The target is a bacterial Fido domain-containing protein.

Target sequence: MKYMTAEQVLFIHARIIDESGGAHGVREVGLLKSAIGRPQATFDKRDLYHDVWHKAAALMESLIGNRPFIDGNKRTSLASAALFLRRNGFRLNSEQQGIESFTLDMALKKISIEDAAAWLKQQAVRSE

Starting minibinder: MDKLLDEFEEFLDNEDFKEFEKAFKKAVKSSGSDKEKLKKIMKKLLKLFPPPIRKIIKKAFLN

Predicted structure:
Amino acid sequence: MKYMTAEQVLFIHARIIDESGGAHGVREVGLLKSAIGRPQATFDKRDLYHDVWHKAAALMESLIGNRPFIDGNKRTSLASAALFLRRNGFRLNSEQQGIESFTLDMALKKISIEDAAAWLKQQAVRSE
Amino acid sequence: MDKLLDEFEEFLDNEDFKEFEKAFKKAVKSSGSDKEKLKKIMKKLLKLFPPPIRKIIKKAFLN
Repeated sequence: MKYMTAEQVLFIHARIIDESGGAHGVREVGLLKSAIGRPQATFDKRDLYHDVWHKAAALMESLIGNRPFIDGNKRTSLASAALFLRRNGFRLNSEQQGIESFTLDMALKKISIEDAAAWLKQQAVRSE
Repeated sequence: MDKLLDEFEEFLDNEDFKEFEKAFKKAVKSSGSDKEKLKKIMKKLLKLFPPPIRKIIKKAFLN
């Protein structure tokens, strides 16, 4: 399993803000590190998030919830999860209808991690 | 976004980016929660890295 690093998310964030606007900057690096570590969290010595889909959903939820950046936390969370999936052999269709509302629903806590993982699995295709 | 992610995948294997990852991890560990100490370390790192990495540092910490 190839996990995202804080540095990779910093790169993603800088590019997201360049492309779509908003203020640059990390609000709190500790919150970023905490969010990046979430997919590897364990409970009772077992992974809390047991597959690539649950790990991607956990990454998105923690980046959105921790809000480590001044702006662009939602957009960065989606891009980070998409890159995480690519590194593990899957591609999200970034033009998929509903991807923006999916991200907003996660930010508004309208869907669970279980529901988010299922949605990501349904929308992804295996990389060639 | 796919264009951004394609560009990003190519950059992840860049040797300078890998060196930045090592230096950043050390800087965060050394500074702990001290934001001003982290900024000072990041300013010193600017001179060690090429423009793409400098832009990341400036945008994240020195803006």

Every structure and effect on binding described here is a computational prediction, not a measurement.

Relative to the starting design, mutating Glu21 to Asp and Phe24 to Met makes the predicted interaction far weaker. In binder helix 2, Glu21 hydrogen-bonds to target Thr5, while Phe24 rests against target Glu7, Leu10 and Val29. With a shorter acid and no aromatic ring, the variant cannot be placed reliably on the target. Either mutation could be responsible, and neither is kept.

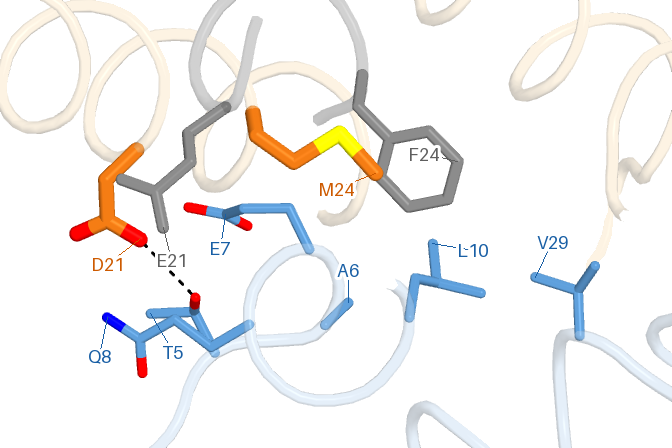
Glu21 to Asp and Phe24 to Met near target Thr5, Glu7, Leu10 and Val29, with old side chains gray, new ones orange and the target's blue. The close-ups each come from a single predicted structure, whose polar contacts are dashed; the description keeps to bonds found in a majority of the models.

Mutating Leu5 to Phe and Lys25 to Glu is predicted to make the binder superior to the starting design. In helix 1, Phe5 keeps leucine's contacts with target Ala82 and Arg86 and also reaches Leu83. In helix 2, Glu25 forms a salt bridge with target Lys33, although it sits near the like-charged target Glu7. Fuller packing or the new charge pair may outweigh the contacts lost by binder Met1, Asp2 and Val28. This variant becomes the working design.

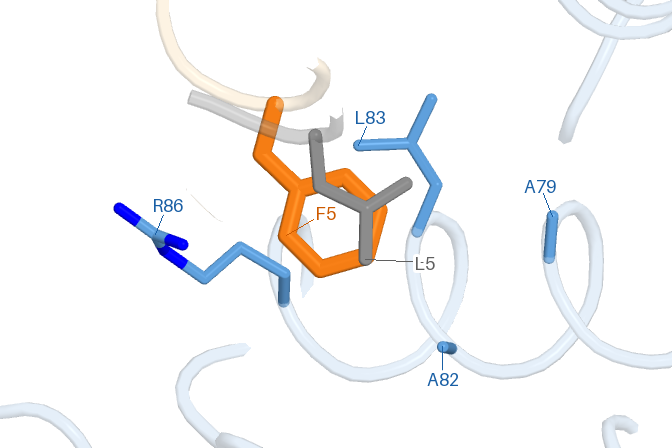
Leu5 to Phe beside target Ala79, Ala82, Leu83 and Arg86.

The Phe24 to Asn variant is expected to bind far less avidly than the working design. A small polar amide replaces the ring lying against target Glu7 and Leu10, and no dependable binding arrangement emerges. This suggests that the site needs nonpolar bulk, and Phe24 stays.

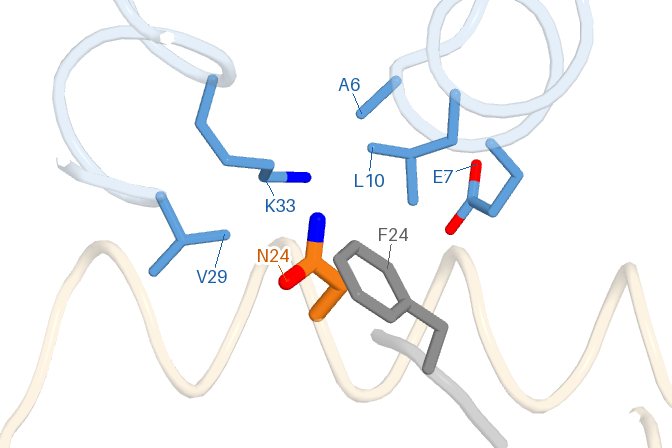
Phe24 to Asn, overlaid on the earlier design's pose, near target Glu7, Leu10 and Val29.

Modelling Phe8 to His suggests essentially unchanged binding. Phe8, in helix 1, touches target Met4, Gln8, Phe11, Ile12 and Leu83, whereas histidine retains only target Phe11. Binder Phe24 also loses contacts, while Met1, Phe11 and Leu12 of the binder gain some. The contacts do not readily explain why so much lost packing costs so little. The mutation is not adopted.

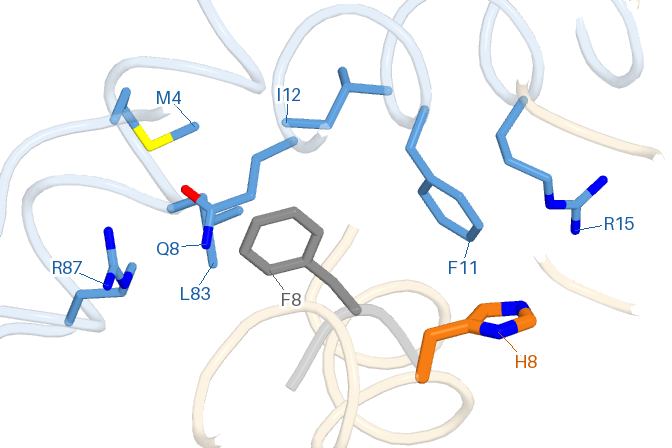
Phe8 to His among target Met4, Gln8, Phe11, Ile12 and Leu83.

Relative to the working design, Phe11 to Leu with Phe17 to Leu makes the computed interaction much weaker. Binder Leu11 still meets target Phe11, but Leu17, in helix 2, keeps target Glu7 and loses Gln8. Among other shifts, the salt bridge from binder Asp2 to target Arg86 disappears. One or both rings may cover this target helix better than leucine can, and both phenylalanines are retained.

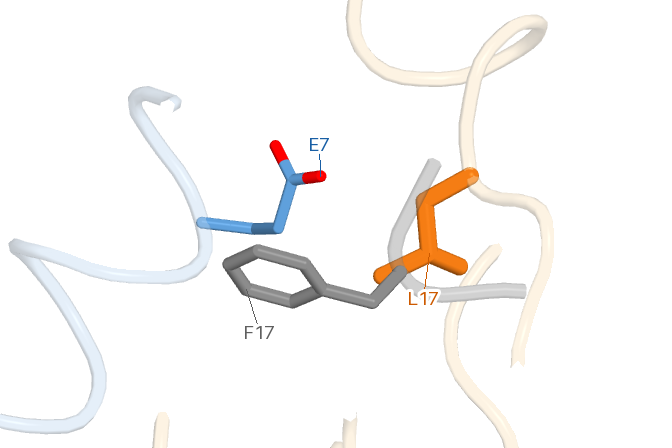
Phe17 to Leu beside target Glu7, with the old binder overlaid on the new pose.

In terms of predicted binding, Phe24 to Trp makes the binder far inferior to the working design. Phenylalanine fits against target Glu7 and Leu10, but the tryptophan variant has no well-defined position on the target. Together with the asparagine and methionine variants, this implies that size and shape matter here as well as hydrophobicity. The mutation is dropped.

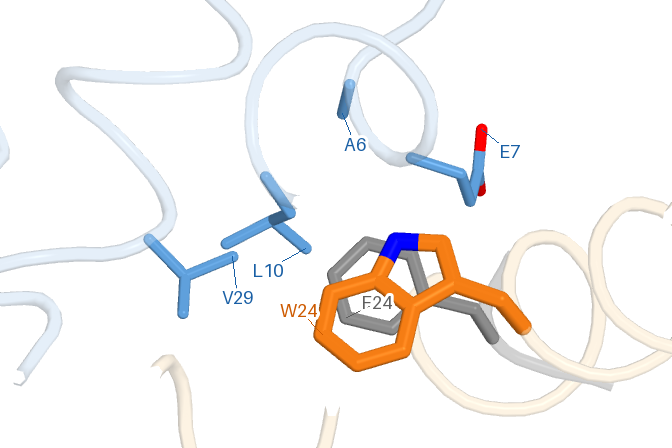
Phe24 to Trp near target Ala6, Glu7, Leu10 and Val29.

The variant combining Phe8 to Leu and Leu12 to Trp is predicted to bind more avidly than the working design. Leu8 keeps only target Phe11 and Ile12 from the old ring's partners. One helical turn along, Trp12 preserves leucine's contact with target Gln8 and extends to Leu83 and Arg87. Binder Phe5 also gains target Ala79, and binder Phe17 gains target Phe11. The large indole may take over space vacated at position 8, though the contributions cannot be separated. Both mutations are carried forward.

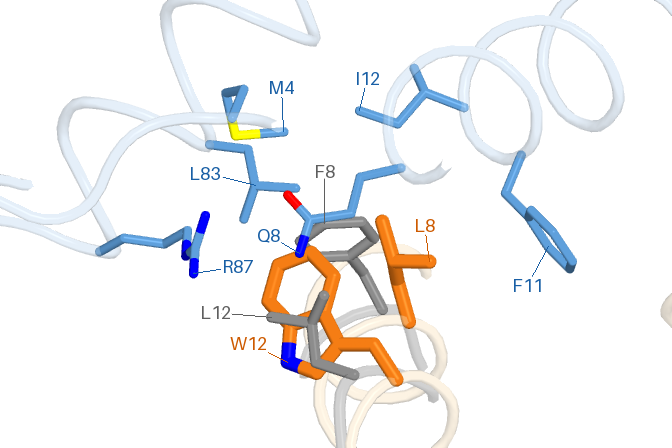
Phe8 to Leu and Leu12 to Trp facing target Gln8, Phe11, Ile12, Leu83 and Arg87.

Modelling Leu8 to Asp with Phe61 to Tyr suggests much poorer binding. Leu8 lies against target Phe11 and Ile12, and Phe61, in helix 4, against target Leu10, Val26 and Val29. The variant yields no trustworthy complex. Burying a charge or a hydroxyl among such nonpolar groups is usually costly, so either could be the cause. Neither is kept.

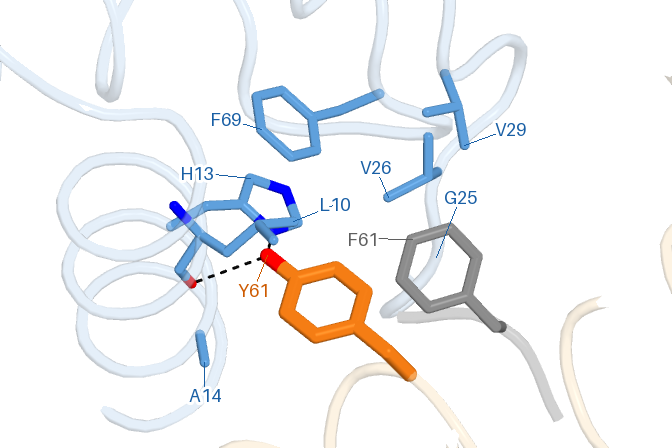
Phe61 to Tyr near target Leu10, His13, Val26 and Val29.

Compared with the working design, Asp6 to Ser with Lys59 to Phe weakens the predicted interaction. Asp6 forms a salt bridge with target Arg86, which serine only grazes. In helix 4, Phe59 keeps the contact with target His24 and the backbone hydrogen bond to Gly25, but trades a salt bridge with target Asp18 for contact with Ala14. The lost charge pairs may explain the decline, even though binder Lys55 takes over at target Asp18. The variant is set aside.

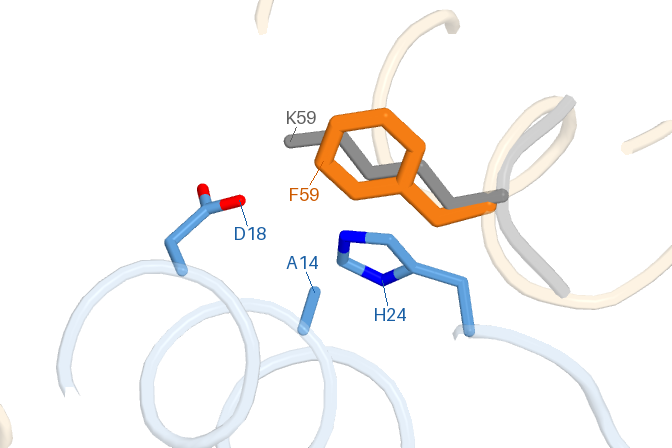
Lys59 to Phe beside target Ala14, Asp18 and His24.

Mutating Asp2 to Gln leaves the binder on par with the working design in computed binding. At the start of helix 1, glutamine preserves the backbone hydrogen bond with target Arg86, adds another hydrogen bond to it and touches target Arg91. These additions bring no evident benefit, so Asp2 remains.

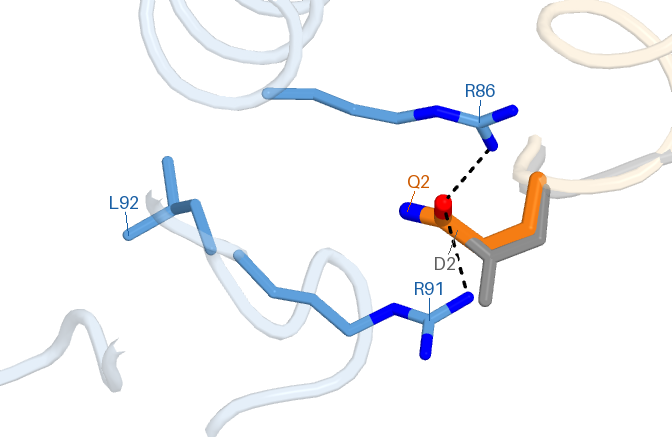
Asp2 to Gln near target Arg86, Arg91 and Leu92.

The Ile56 to Val variant is expected to bind more tightly than the working design. Both side chains, in helix 4, contact target Leu10 and Phe11, but with valine, binder Ile53 also reaches target Phe11. Trimming one carbon may let the helix settle more snugly while keeping the patch nonpolar. Val56 joins the working design.

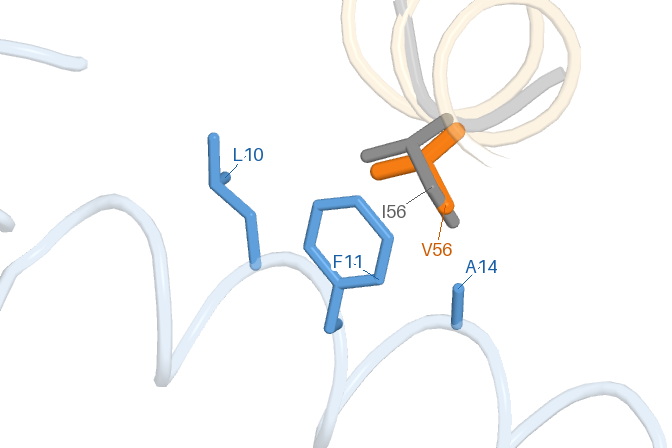
Ile56 to Val facing target Leu10, Phe11 and Ala14.

Modelling Leu4 to Met suggests better binding to the target. Both residues lean from helix 1 onto target Arg15, so the contacts do not explain the gain. Flexible, unbranched methionine may simply follow the aliphatic part of the arginine more closely. The mutation is carried forward.

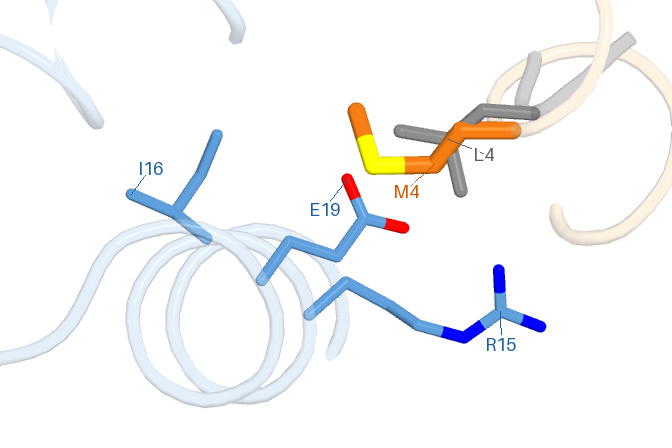
Leu4 to Met beside target Arg15, Ile16 and Glu19.

Relative to the working design, Glu9 to His makes the modelled interaction far weaker. Glu9, in helix 1, forms a salt bridge with target Arg86 and touches Leu83, whereas histidine makes no lasting contact. Binder Leu8 and Trp12 also lose target Ile12, and binder Glu21 loses its hydrogen bond to target Thr5. The acid appears to help seat the helix, and it is retained.

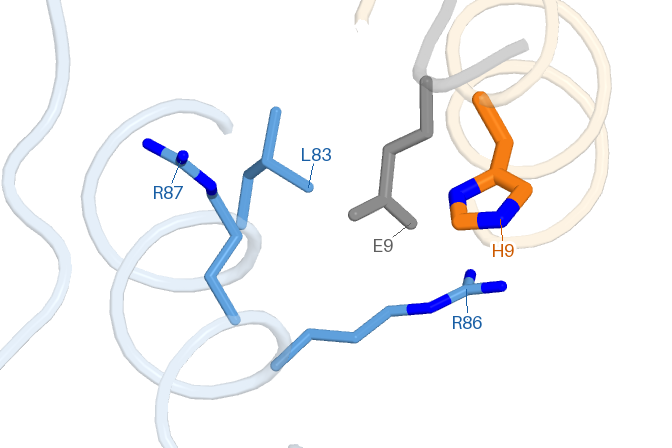
Glu9 to His near target Leu83, Arg86 and Arg87.

In predicted binding, Leu38 to Val leaves the binder roughly level with the working design. Leu38, in helix 3, rests on target Val29, which the shorter valine hardly reaches. Binder Lys35 exchanges its links to target Arg27 and Glu28 for ones to Val26 and Val29, and such rearrangements may compensate. The working design keeps Leu38.

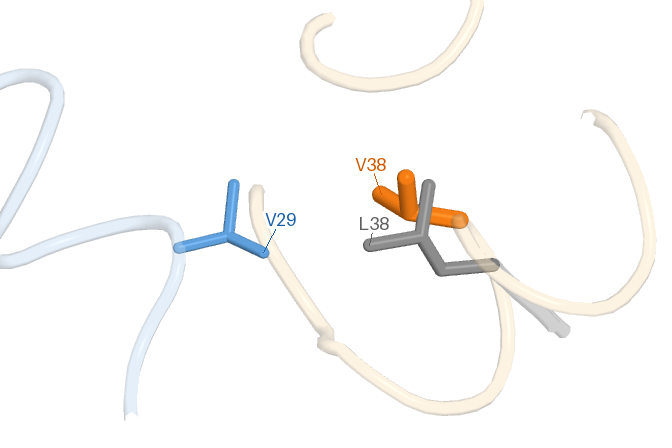
Leu38 to Val beside target Val29.

The variant with Met1 to Tyr and Pro52 to Met is predicted to bind much less avidly than the working design. Tyr1 keeps target Ala79 and Ser94 and adds Ala82, while binder residue 52 only brushes target Phe11 before and after. Binder Asp2 loses its backbone hydrogen bond with target Arg86, which seems too little to explain so large a drop. Replacing proline might alter helix 4, but the cause is unresolved. Both mutations are discarded.

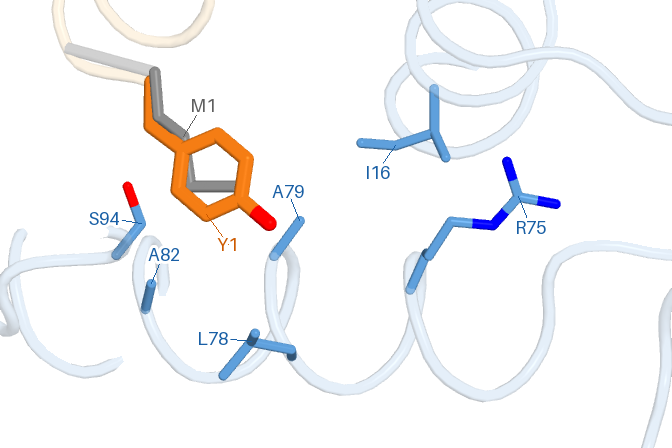
Met1 to Tyr among target Leu78, Ala79, Ala82 and Ser94.

Modelling Asp2 to Gln with Trp12 to Gln suggests poorer binding. Trp12 now spans target Met4, Gln8, Ile12 and Leu83, whereas Gln12 touches and hydrogen-bonds to target Gln8 alone. Gln2 replaces the salt bridges that Asp2 now makes to target Arg86 and Arg91 with uncharged contacts. Since Asp2 to Gln alone is neutral in an earlier design, losing the indole is the likelier cause. Neither mutation is adopted.

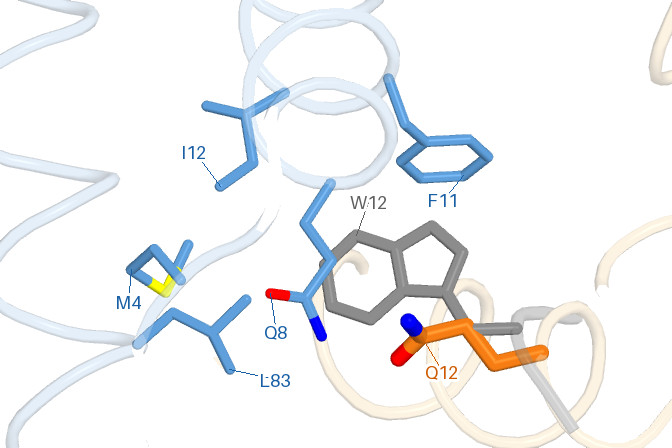
Trp12 to Gln facing target Met4, Gln8, Ile12 and Leu83.

The best design overall carries Leu4 to Met, Leu5 to Phe, Phe8 to Leu, Leu12 to Trp, Lys25 to Glu and Ile56 to Val. It is predicted to bind far better than the starting design, with a confidently modelled interface.

Final sequence: MDKMFDELEEFWDNEDFKEFEKAFEKAVKSSGSDKEKLKKIMKKLLKLFPPPIRKVIKKAFLN

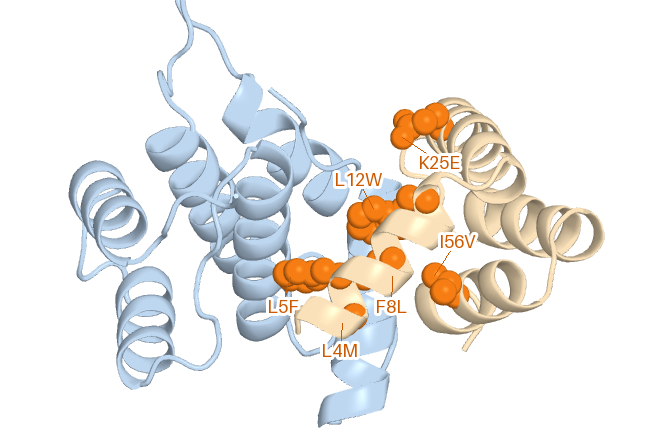
The final complex, with the target pale blue, the binder pale orange and side chains that differ from the start as orange spheres.

Against this target, the predictions favor well-fitted nonpolar side chains flanked by complementary charges. On binder helix 1, that means Phe5 against target Ala79, Ala82 and Leu83, and Leu8 with Trp12 over target Met4, Gln8, Phe11 and Ile12, although these gains come from paired mutations. Flexible Met4 on the binder suits target Arg15. Acids should face target Arg86, most clearly Glu9 and possibly Asp6, while binder Glu25 and Lys59 pair with target Lys33 and Asp18, respectively.

Around target Leu10, Phe11 and Val29, the predictions favor phenylalanine at binder position 24 and compact valine at 56. They argue against a small polar or oversized residue at 24 and against histidine at 9. Paired mutations give less certain warnings against removing the rings at binder positions 11, 12 and 17, placing a charge at 8 or a hydroxyl at 61, and replacing Met1 and Pro52. Binder positions 2 and 38 appear to tolerate modest changes.